Shaping a minibinder for the core-binding domain of XerC

A leucine sits in the middle of this site, on a nonpolar helical surface bordered by arginines and a lysine. The target is the core-binding domain of the tyrosine recombinase XerC from Chlorobaculum parvum, and the binder is a 64-residue miniprotein with two helices. All structures and binding effects here are computed, not measured, and may be mistaken.

Target sequence: VARCRWLEPFLSHLQAARNVSPKTVTAYRCDLLQYFSFLKEQAGLDRLEAVEPERVEVADVRLFMGHLLDKGIQPRSIARKLASVKSFYRFLL

Starting binder: SSLSDEEEAALDALFADLLLYVLEEIARRAENGGDEEEVRAWMEEVVEVFREEMRNEEDDEEEQ

Folding the sequences together gives this model.
């Protein structure tokens, strides 16, 4: 949460697109923090900054989606979180 | 953007597969107790929302 080196540059990039409202940016921030937190726990890491999103495999993203389904997250929210993750990887790559 | 057409297509394909995974899991989890129409509506909503989010983001990429 405090200092993820990928998150703030990505969110600044979205804001620069001009049509991304502050509400949307806030939603994407929440989605990605949940995603990074999930990855951290899966890898047994102590800090979010230790997560290496570029080294994540498809199977890890599938596990995240399954986790959301297990929690009863509504379809609309699941779809938006998947879109957030795709948008992030487009930026990163 | 700096992504090549090939790289963009690979990313699209990867996330299409992830979307399919979500739809398959929704269907699998509903097999033993779900209303088929309700499950179908859920699956359609996932696809619709994902496409809408991607469309909105792409439409906003340039200020012409």
């Amino acid at each position: 949460v405090a200092r993820c080196r990928w998150l703030e540059p990505f969110l600044s990039h979205l804001q620069a697109a001009r049509n991304v409202s502050p509400k949307t940016v806030t939603a994407y921030r929440c989605d990605l923090l949940q995603y990074f937190s999930f990855l951290k726990e899966q890898a047994g890491l102590d800090r979010l900054e230790a997560v290496e999103p570029e080294r994540v495999e498809v199977a890890d993203v599938r596990l995240f989606m399954g986790h959301l389904l297990d929690k009863g997250i509504q379809p609309r929210s699941i779809a938006r979180k998947l879109a957030s993750v795709k948008s992030f990887y487009r930026f990163l790559l | 953007s700096s992504l090549s057409d090939e790289e963009e297509a690979a990313l699209d394909a990867l996330f299409a597969d992830l979307l399919l995974y979500v739809l398959e899991e929704i269907a699998r989890r509903a097999e033993n107790g779900g209303d088929e129409e309700e499950v179908r509506a859920w699956m359609e909503e996932v696809v619709e929302v994902f496409r809408e989010e991607m469309r909105n983001e792409e439409d906003d990429e340039e200020e012409q």

That leucine is the target's Leu82. Each trial makes two swaps in the binder and is compared with the baseline, the best design so far.

Q: What do Leu18Ile in helix 1 and Asp60Gln in helix 2 do to the starting binder?

A: Predicted affinity rises, and both swaps enter the baseline. Ile18 keeps the leucine's contacts with target Val58, Val61 and Leu82 but leaves Arg62. Gln60 gives up a hydrogen bond to target Asn19, while binder Glu57 and Glu61 engage target Arg18, and binder Tyr21 and Glu53 each lose a contact. Isoleucine may suit the nonpolar patch, or the gain may come from Arg18; neither swap is tested alone.

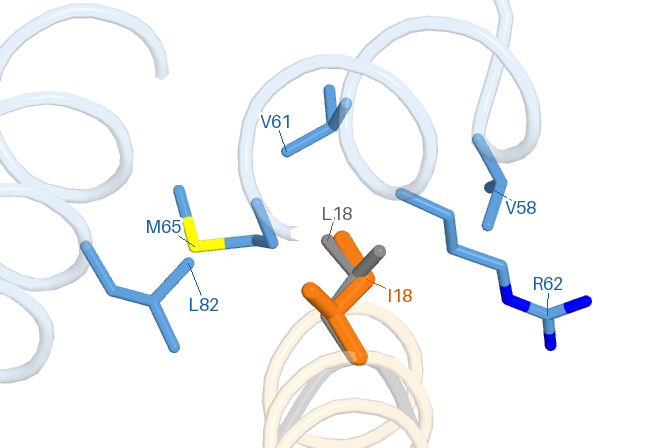
Leu18Ile, with the old side chain gray, the new one orange, and target Val58, Val61, Arg62, Met65 and Leu82 blue. Throughout, dashed lines are the polar contacts of just the one model drawn; the text counts only contacts that most of the models share.

Q: How does the design respond to Val22His in helix 1 and Glu58Gln in helix 2?

A: Predicted affinity falls sharply, and the binder can no longer be placed reliably. Val22 rested against target Met65, whereas Glu58 only grazed target Arg18. A larger, polar histidine at a nonpolar contact is the likelier cause.

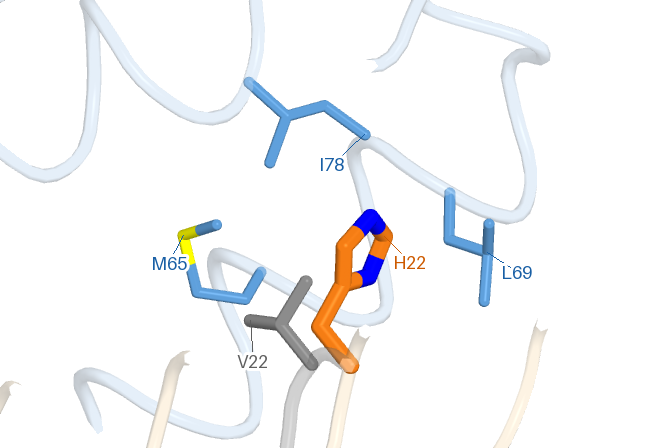
Val22His beside target Met65, Leu69 and Ile78.

Q: What follows from Leu14Phe and Arg29Met, both in helix 1?

A: The pair is expected to hurt. Phe14 reaches beyond target Val58 to the target's Glu57 and Val61. Met29 still lies against target Leu69 but cannot make arginine's salt bridge to Asp70. That loss may outweigh the added packing, though the ring itself could also fit poorly.

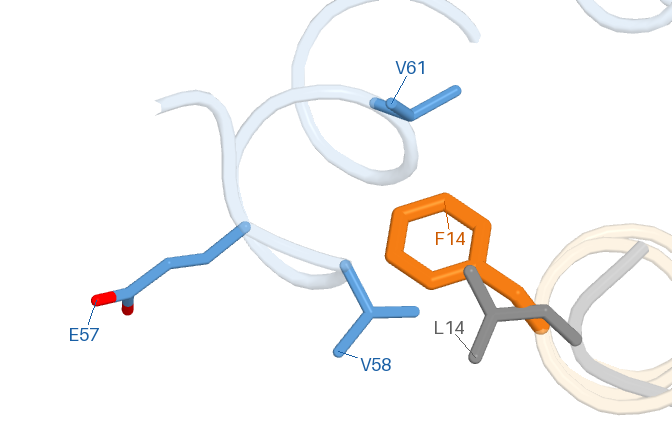
Leu14Phe with target Glu57, Val58 and Val61.

Q: What about Glu53Tyr and Glu61Ile in helix 2?

A: These swaps are expected to help, and both are carried forward. Tyr53 keeps the contacts with target Arg80 and Ala83 and adds Tyr28, plausibly because a ring covers this surface better than a carboxylate. Ile61 stays against target Arg18 without the salt bridge, as the carbon stem of an arginine can accept a nonpolar partner.

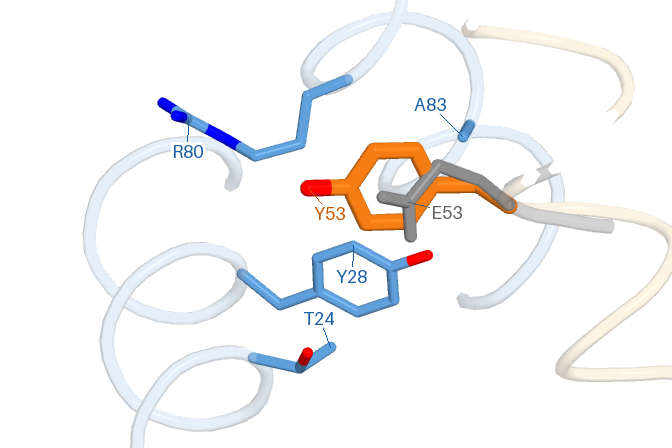
Glu53Tyr among target Thr24, Tyr28, Arg80 and Ala83.

Q: Where do Tyr21Trp in helix 1 and Tyr53Glu in helix 2 lead?

A: Predicted affinity falls. Trp21 adds target Gly66 to the existing Arg62 contact. Glu53 keeps only target Ala83, losing Tyr28 and Arg80, and binder Glu57 loses its hydrogen bond to that same Tyr28. This supports a role for the ring at position 53, although the tryptophan may share the blame.

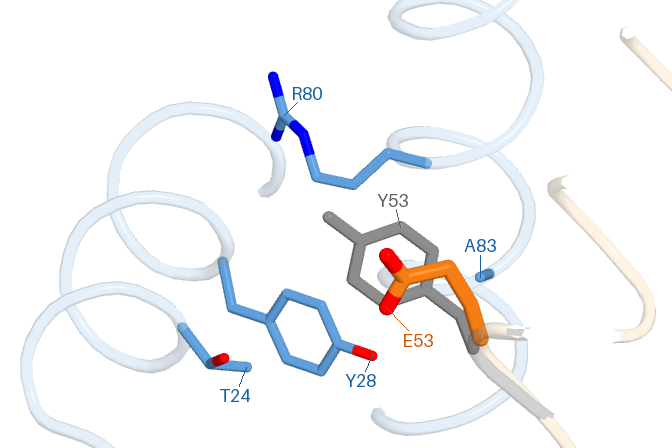
Tyr53Glu among target Thr24, Tyr28, Arg80 and Ala83.

Q: What is the effect of Leu3Ala in the opening loop with Asp12Gln in helix 1?

A: Predicted affinity holds about level, and the baseline stays. Ala3 lets go of target Arg90 and Leu93, but binder Glu7 picks up the leucine. Gln12 replaces a salt bridge to target Lys86 with a hydrogen bond. These substitute contacts may offset the losses.

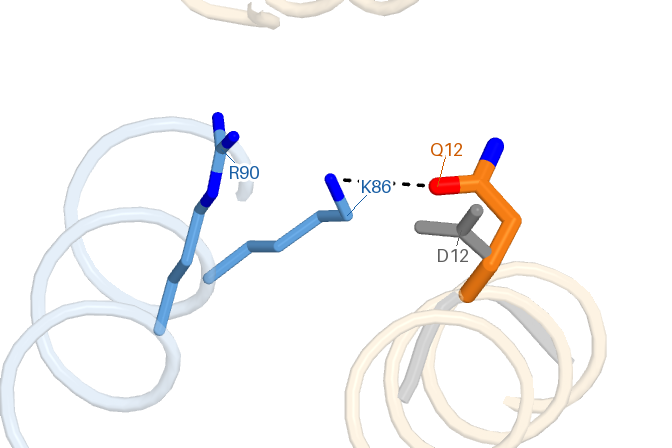
Asp12Gln near target Lys86 and Arg90.

Q: How do Phe15Tyr in helix 1 and Val49Tyr in helix 2 fare?

A: Together they are expected to hurt. Tyr15 meets target Leu82, Val85 and Lys86 just as phenylalanine did, while Tyr49 keeps target Arg76 but loses Ala79. Burying a hydroxyl at position 15 could be costly, or a ring at 49 may not settle where valine did.

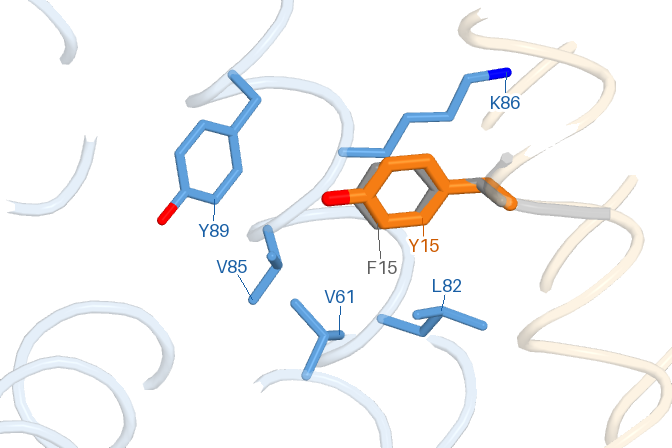
Phe15Tyr with target Val61, Leu82, Val85, Lys86 and Tyr89.

Q: What happens with Phe50Tyr and Gln60Glu in helix 2?

A: Little change is predicted, and neither is kept. Tyr50 covers target Leu82 and Ala83 as before, so there seems to be room for its hydroxyl. Gln60 only brushed target Arg18, Asn19 and Val20, leaving little to lose when Glu60 finds no lasting partner.

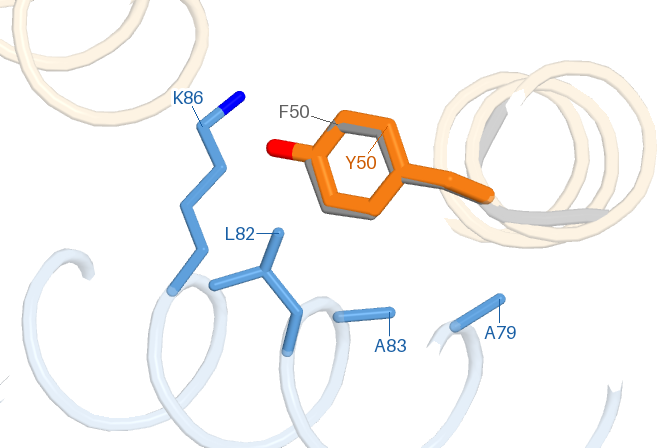
Phe50Tyr with target Ala79, Leu82, Ala83 and Lys86.

Q: Suppose helix 1 takes Leu19Tyr and Glu25Asp?

A: Predicted affinity falls a long way. Leu19 sat against target Leu82, which Tyr19 hardly reaches, while Asp25 gains firmer contact with target Leu69. On helix 2, binder Trp42 loses target Gln74 and Ile78, and binder Val49 loses target Ala79. The bulky tyrosine may disturb how both helices sit.

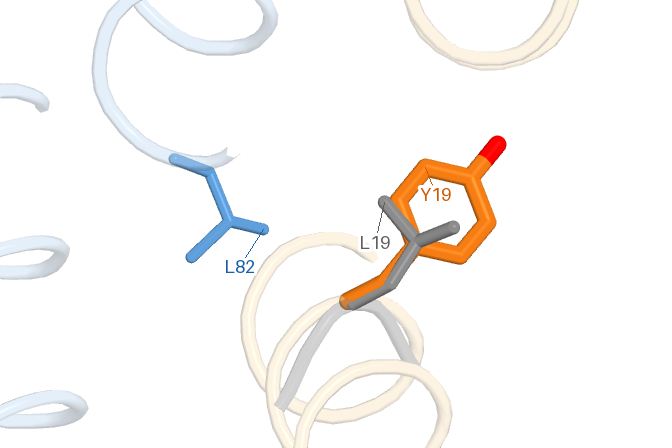
Leu19Tyr beside target Leu82.

Q: What comes of Leu11Tyr in helix 1 and Val49Trp in helix 2?

A: They are expected to hurt badly, and no dependable binding arrangement emerges. Leu11 lay along target Lys86 and Arg90, and Val49 against target Arg76 and Ala79. Either ring could be too large, and crowding at position 49 would also fit the earlier tyrosine result there.

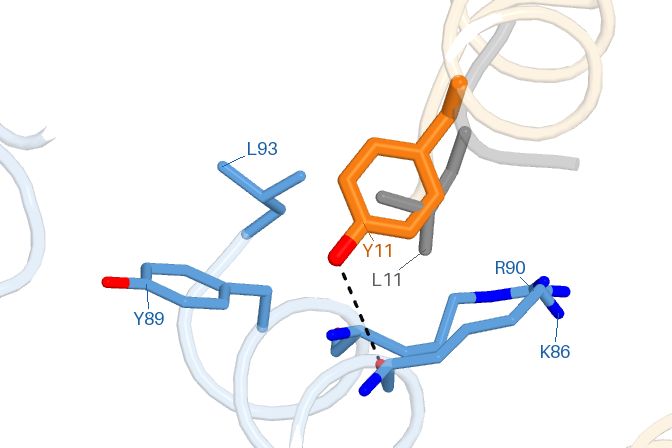
Leu11Tyr with target Lys86, Tyr89, Arg90 and Leu93.

Q: How does Asp12Gln do when paired with Ser1Leu at the binder's tip?

A: Predicted affinity falls steeply. Leu1 lacks the hydroxyl of serine, and the hydrogen bond to the backbone of target Phe91 disappears. Gln12 now only skims target Lys86, where aspartate made a salt bridge. Since Asp12Gln was tolerated earlier, suspicion rests on Ser1Leu or on losing both polar links at once.

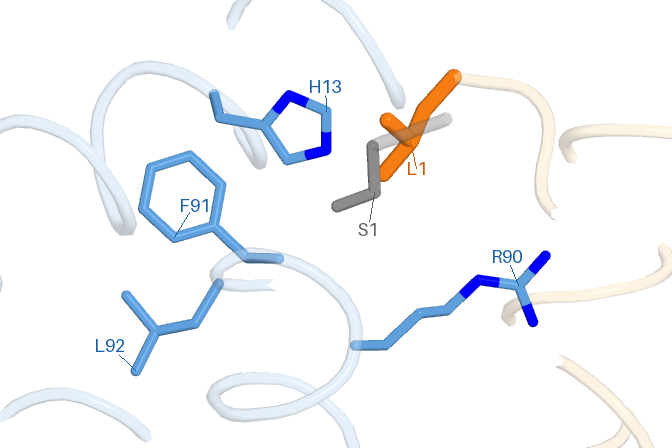
Ser1Leu near target His13, Arg90, Phe91 and Leu92.

Q: What do Asp17Glu in helix 1 and Val46Ile in helix 2 bring?

A: Predicted affinity is about unchanged, so the baseline stands. Glu17 preserves the salt bridge to target Arg62, and Ile46 adds target Ile78 to its Pro75 contact. Target Leu69 trades binder Trp42 for binder Glu25. Both swaps conserve their chemistry, which probably explains the tolerance.

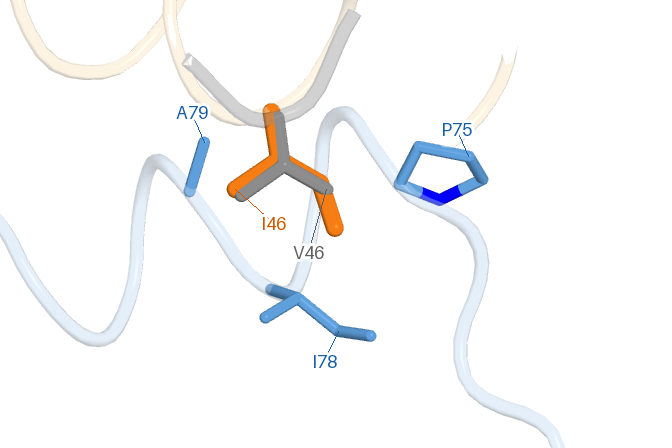
Val46Ile with target Pro75, Ile78 and Ala79.

Q: And Val22Phe in helix 1 with Ile61Tyr in helix 2?

A: A large fall in affinity is predicted, with no trustworthy placement of the binder. Val22 touched target Met65, and Ile61 target Arg18. Both rings tried at position 22 accompany this outcome, suggesting limited space whatever the polarity, though neither is tested alone.

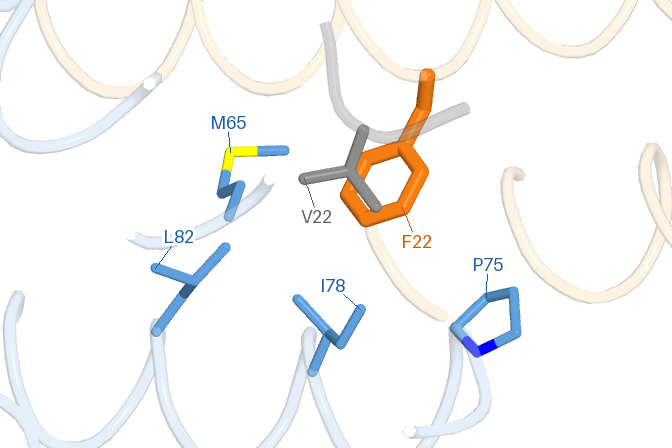
Val22Phe among target Met65, Pro75, Ile78 and Leu82.

Q: What results from Phe50Met and Ile61Glu in helix 2?

A: This trial is expected to hurt greatly. Met50 loses the ring's packing against target Leu82 and merely grazes Ala79 and Ala83. Glu61 does not hold target Arg18, and binder Leu11 and Trp42 also shed contacts. A flexible chain may be a poor substitute for the flat ring, although undoing Ile61 may contribute.

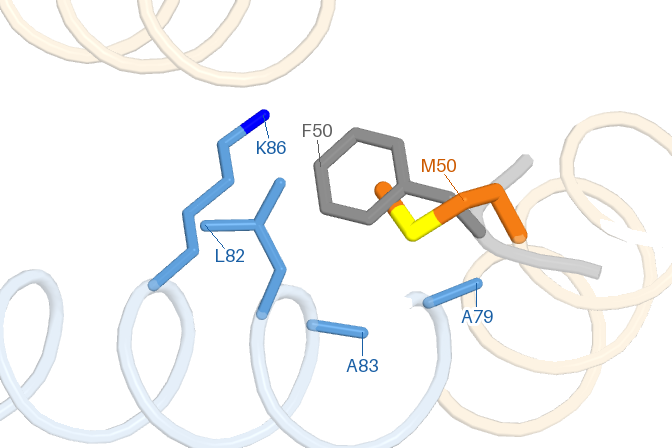
Phe50Met with target Ala79, Leu82, Ala83 and Lys86.

Q: How do Glu8Asp in helix 1 and Met54Glu in helix 2 compare with the baseline?

A: They come out roughly even in predicted affinity and are not adopted. Asp8 retains the salt bridge to target Arg90. Position 54 exchanges packing against target Ala83 and Lys86 for a salt bridge to that lysine, apparently a fair trade, even as binder Glu57 loses its hydrogen bond to target Tyr28.

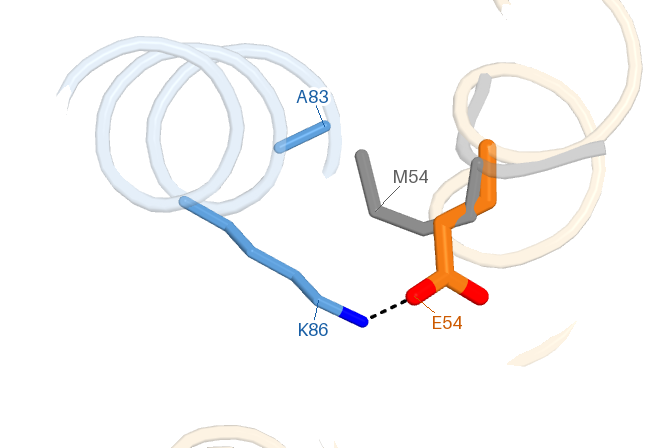
Met54Glu beside target Ala83 and Lys86.

Q: What if helix 1 takes Glu8Lys and helix 2 takes Phe50Leu?

A: Predicted affinity falls heavily. Lys8 puts a positive charge beside target Arg90 in place of a salt bridge, and Leu50 loses hold of target Leu82 and Ala83. The binder shifts, gaining some contacts while its Leu11 and Trp42 lose others. Repulsion and the missing ring are both plausible causes.

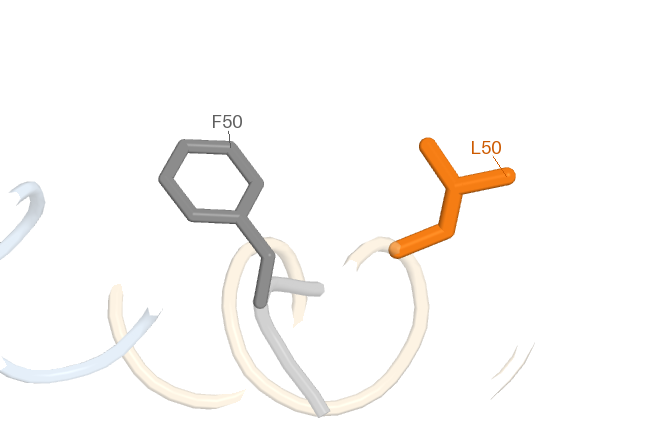
Phe50Leu, with the old binder laid onto the new pose and no target residue close enough to draw.

Q: What do Asp17Leu in helix 1 and Gln60Phe in helix 2 do?

A: The combination is expected to hurt. Leu17 forfeits the salt bridge to target Arg62. Unlike the loosely placed glutamine, Phe60 nestles against target Thr24, Ala27, Tyr28, Arg80 and Ala83, and its neighbours gain contacts too. However, binder Glu57 loses hydrogen bonds to target Tyr28 and Ser87. The broken polar links may be worth more than the new packing.

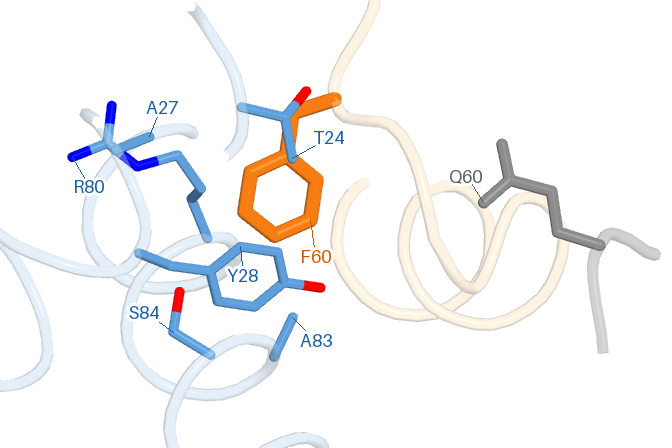
Gln60Phe, with the old binder laid onto the new pose, near target Thr24, Ala27, Tyr28, Arg80, Ala83 and Ser84.

Q: How does Met54Glu fare alongside Glu58Ala in helix 2?

A: Predicted affinity scarcely moves, and the baseline is retained. Glu54 again trades methionine's packing for a salt bridge to target Lys86, and binder Glu57 again releases target Tyr28. Ala58 gives up only a faint touch on target Arg90, which probably contributed little.

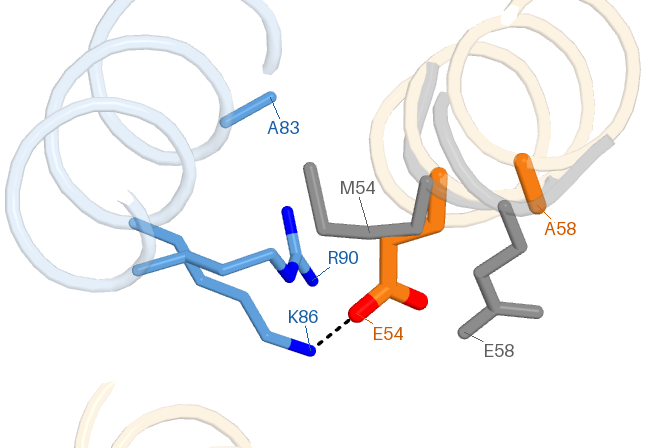
Met54Glu and Glu58Ala with target Ala83, Lys86 and Arg90.

The best design overall comes from the fourth trial and carries Leu18Ile, Glu53Tyr, Asp60Gln and Glu61Ile. Its predicted affinity is far above that of the starting binder, and its interface is modelled with confidence.

Final binder: SSLSDEEEAALDALFADILLYVLEEIARRAENGGDEEEVRAWMEEVVEVFREYMRNEEDQIEEQ

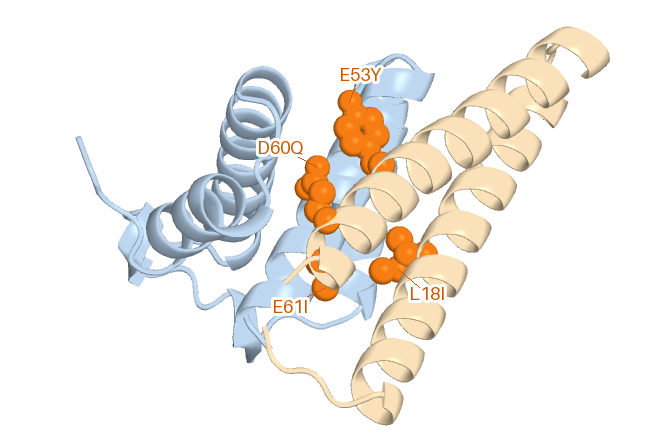
The whole final complex, with the target pale blue, the binder pale orange and the side chains that differ from the start as orange spheres.

The predictions favor a closely fitted nonpolar core, with binder Phe15, Ile18, Leu19 and Phe50 around target Leu82. Position 50 appears to need a ring, either phenylalanine or tyrosine, while positions 22 and 49 do best with a compact valine. Farther along helix 2, the favored design sets Tyr53 against target Tyr28 and Ile61 against target Arg18.

Around that core, the predictions favor acidic residues at binder positions 8 and 17, facing target Arg90 and Arg62, and a polar partner at 12 for target Lys86. They also favor keeping binder Arg29 opposite target Asp70 and binder Ser1 by the backbone of target Phe91. Position 54 accepts methionine or glutamate. Because the swaps come in pairs, each preference is an inference, but the changes to avoid appear to be rings at binder positions 11, 19, 22 and 49, a positive charge at 8, and extra packing bought by giving up the salt bridges at 17 or 29.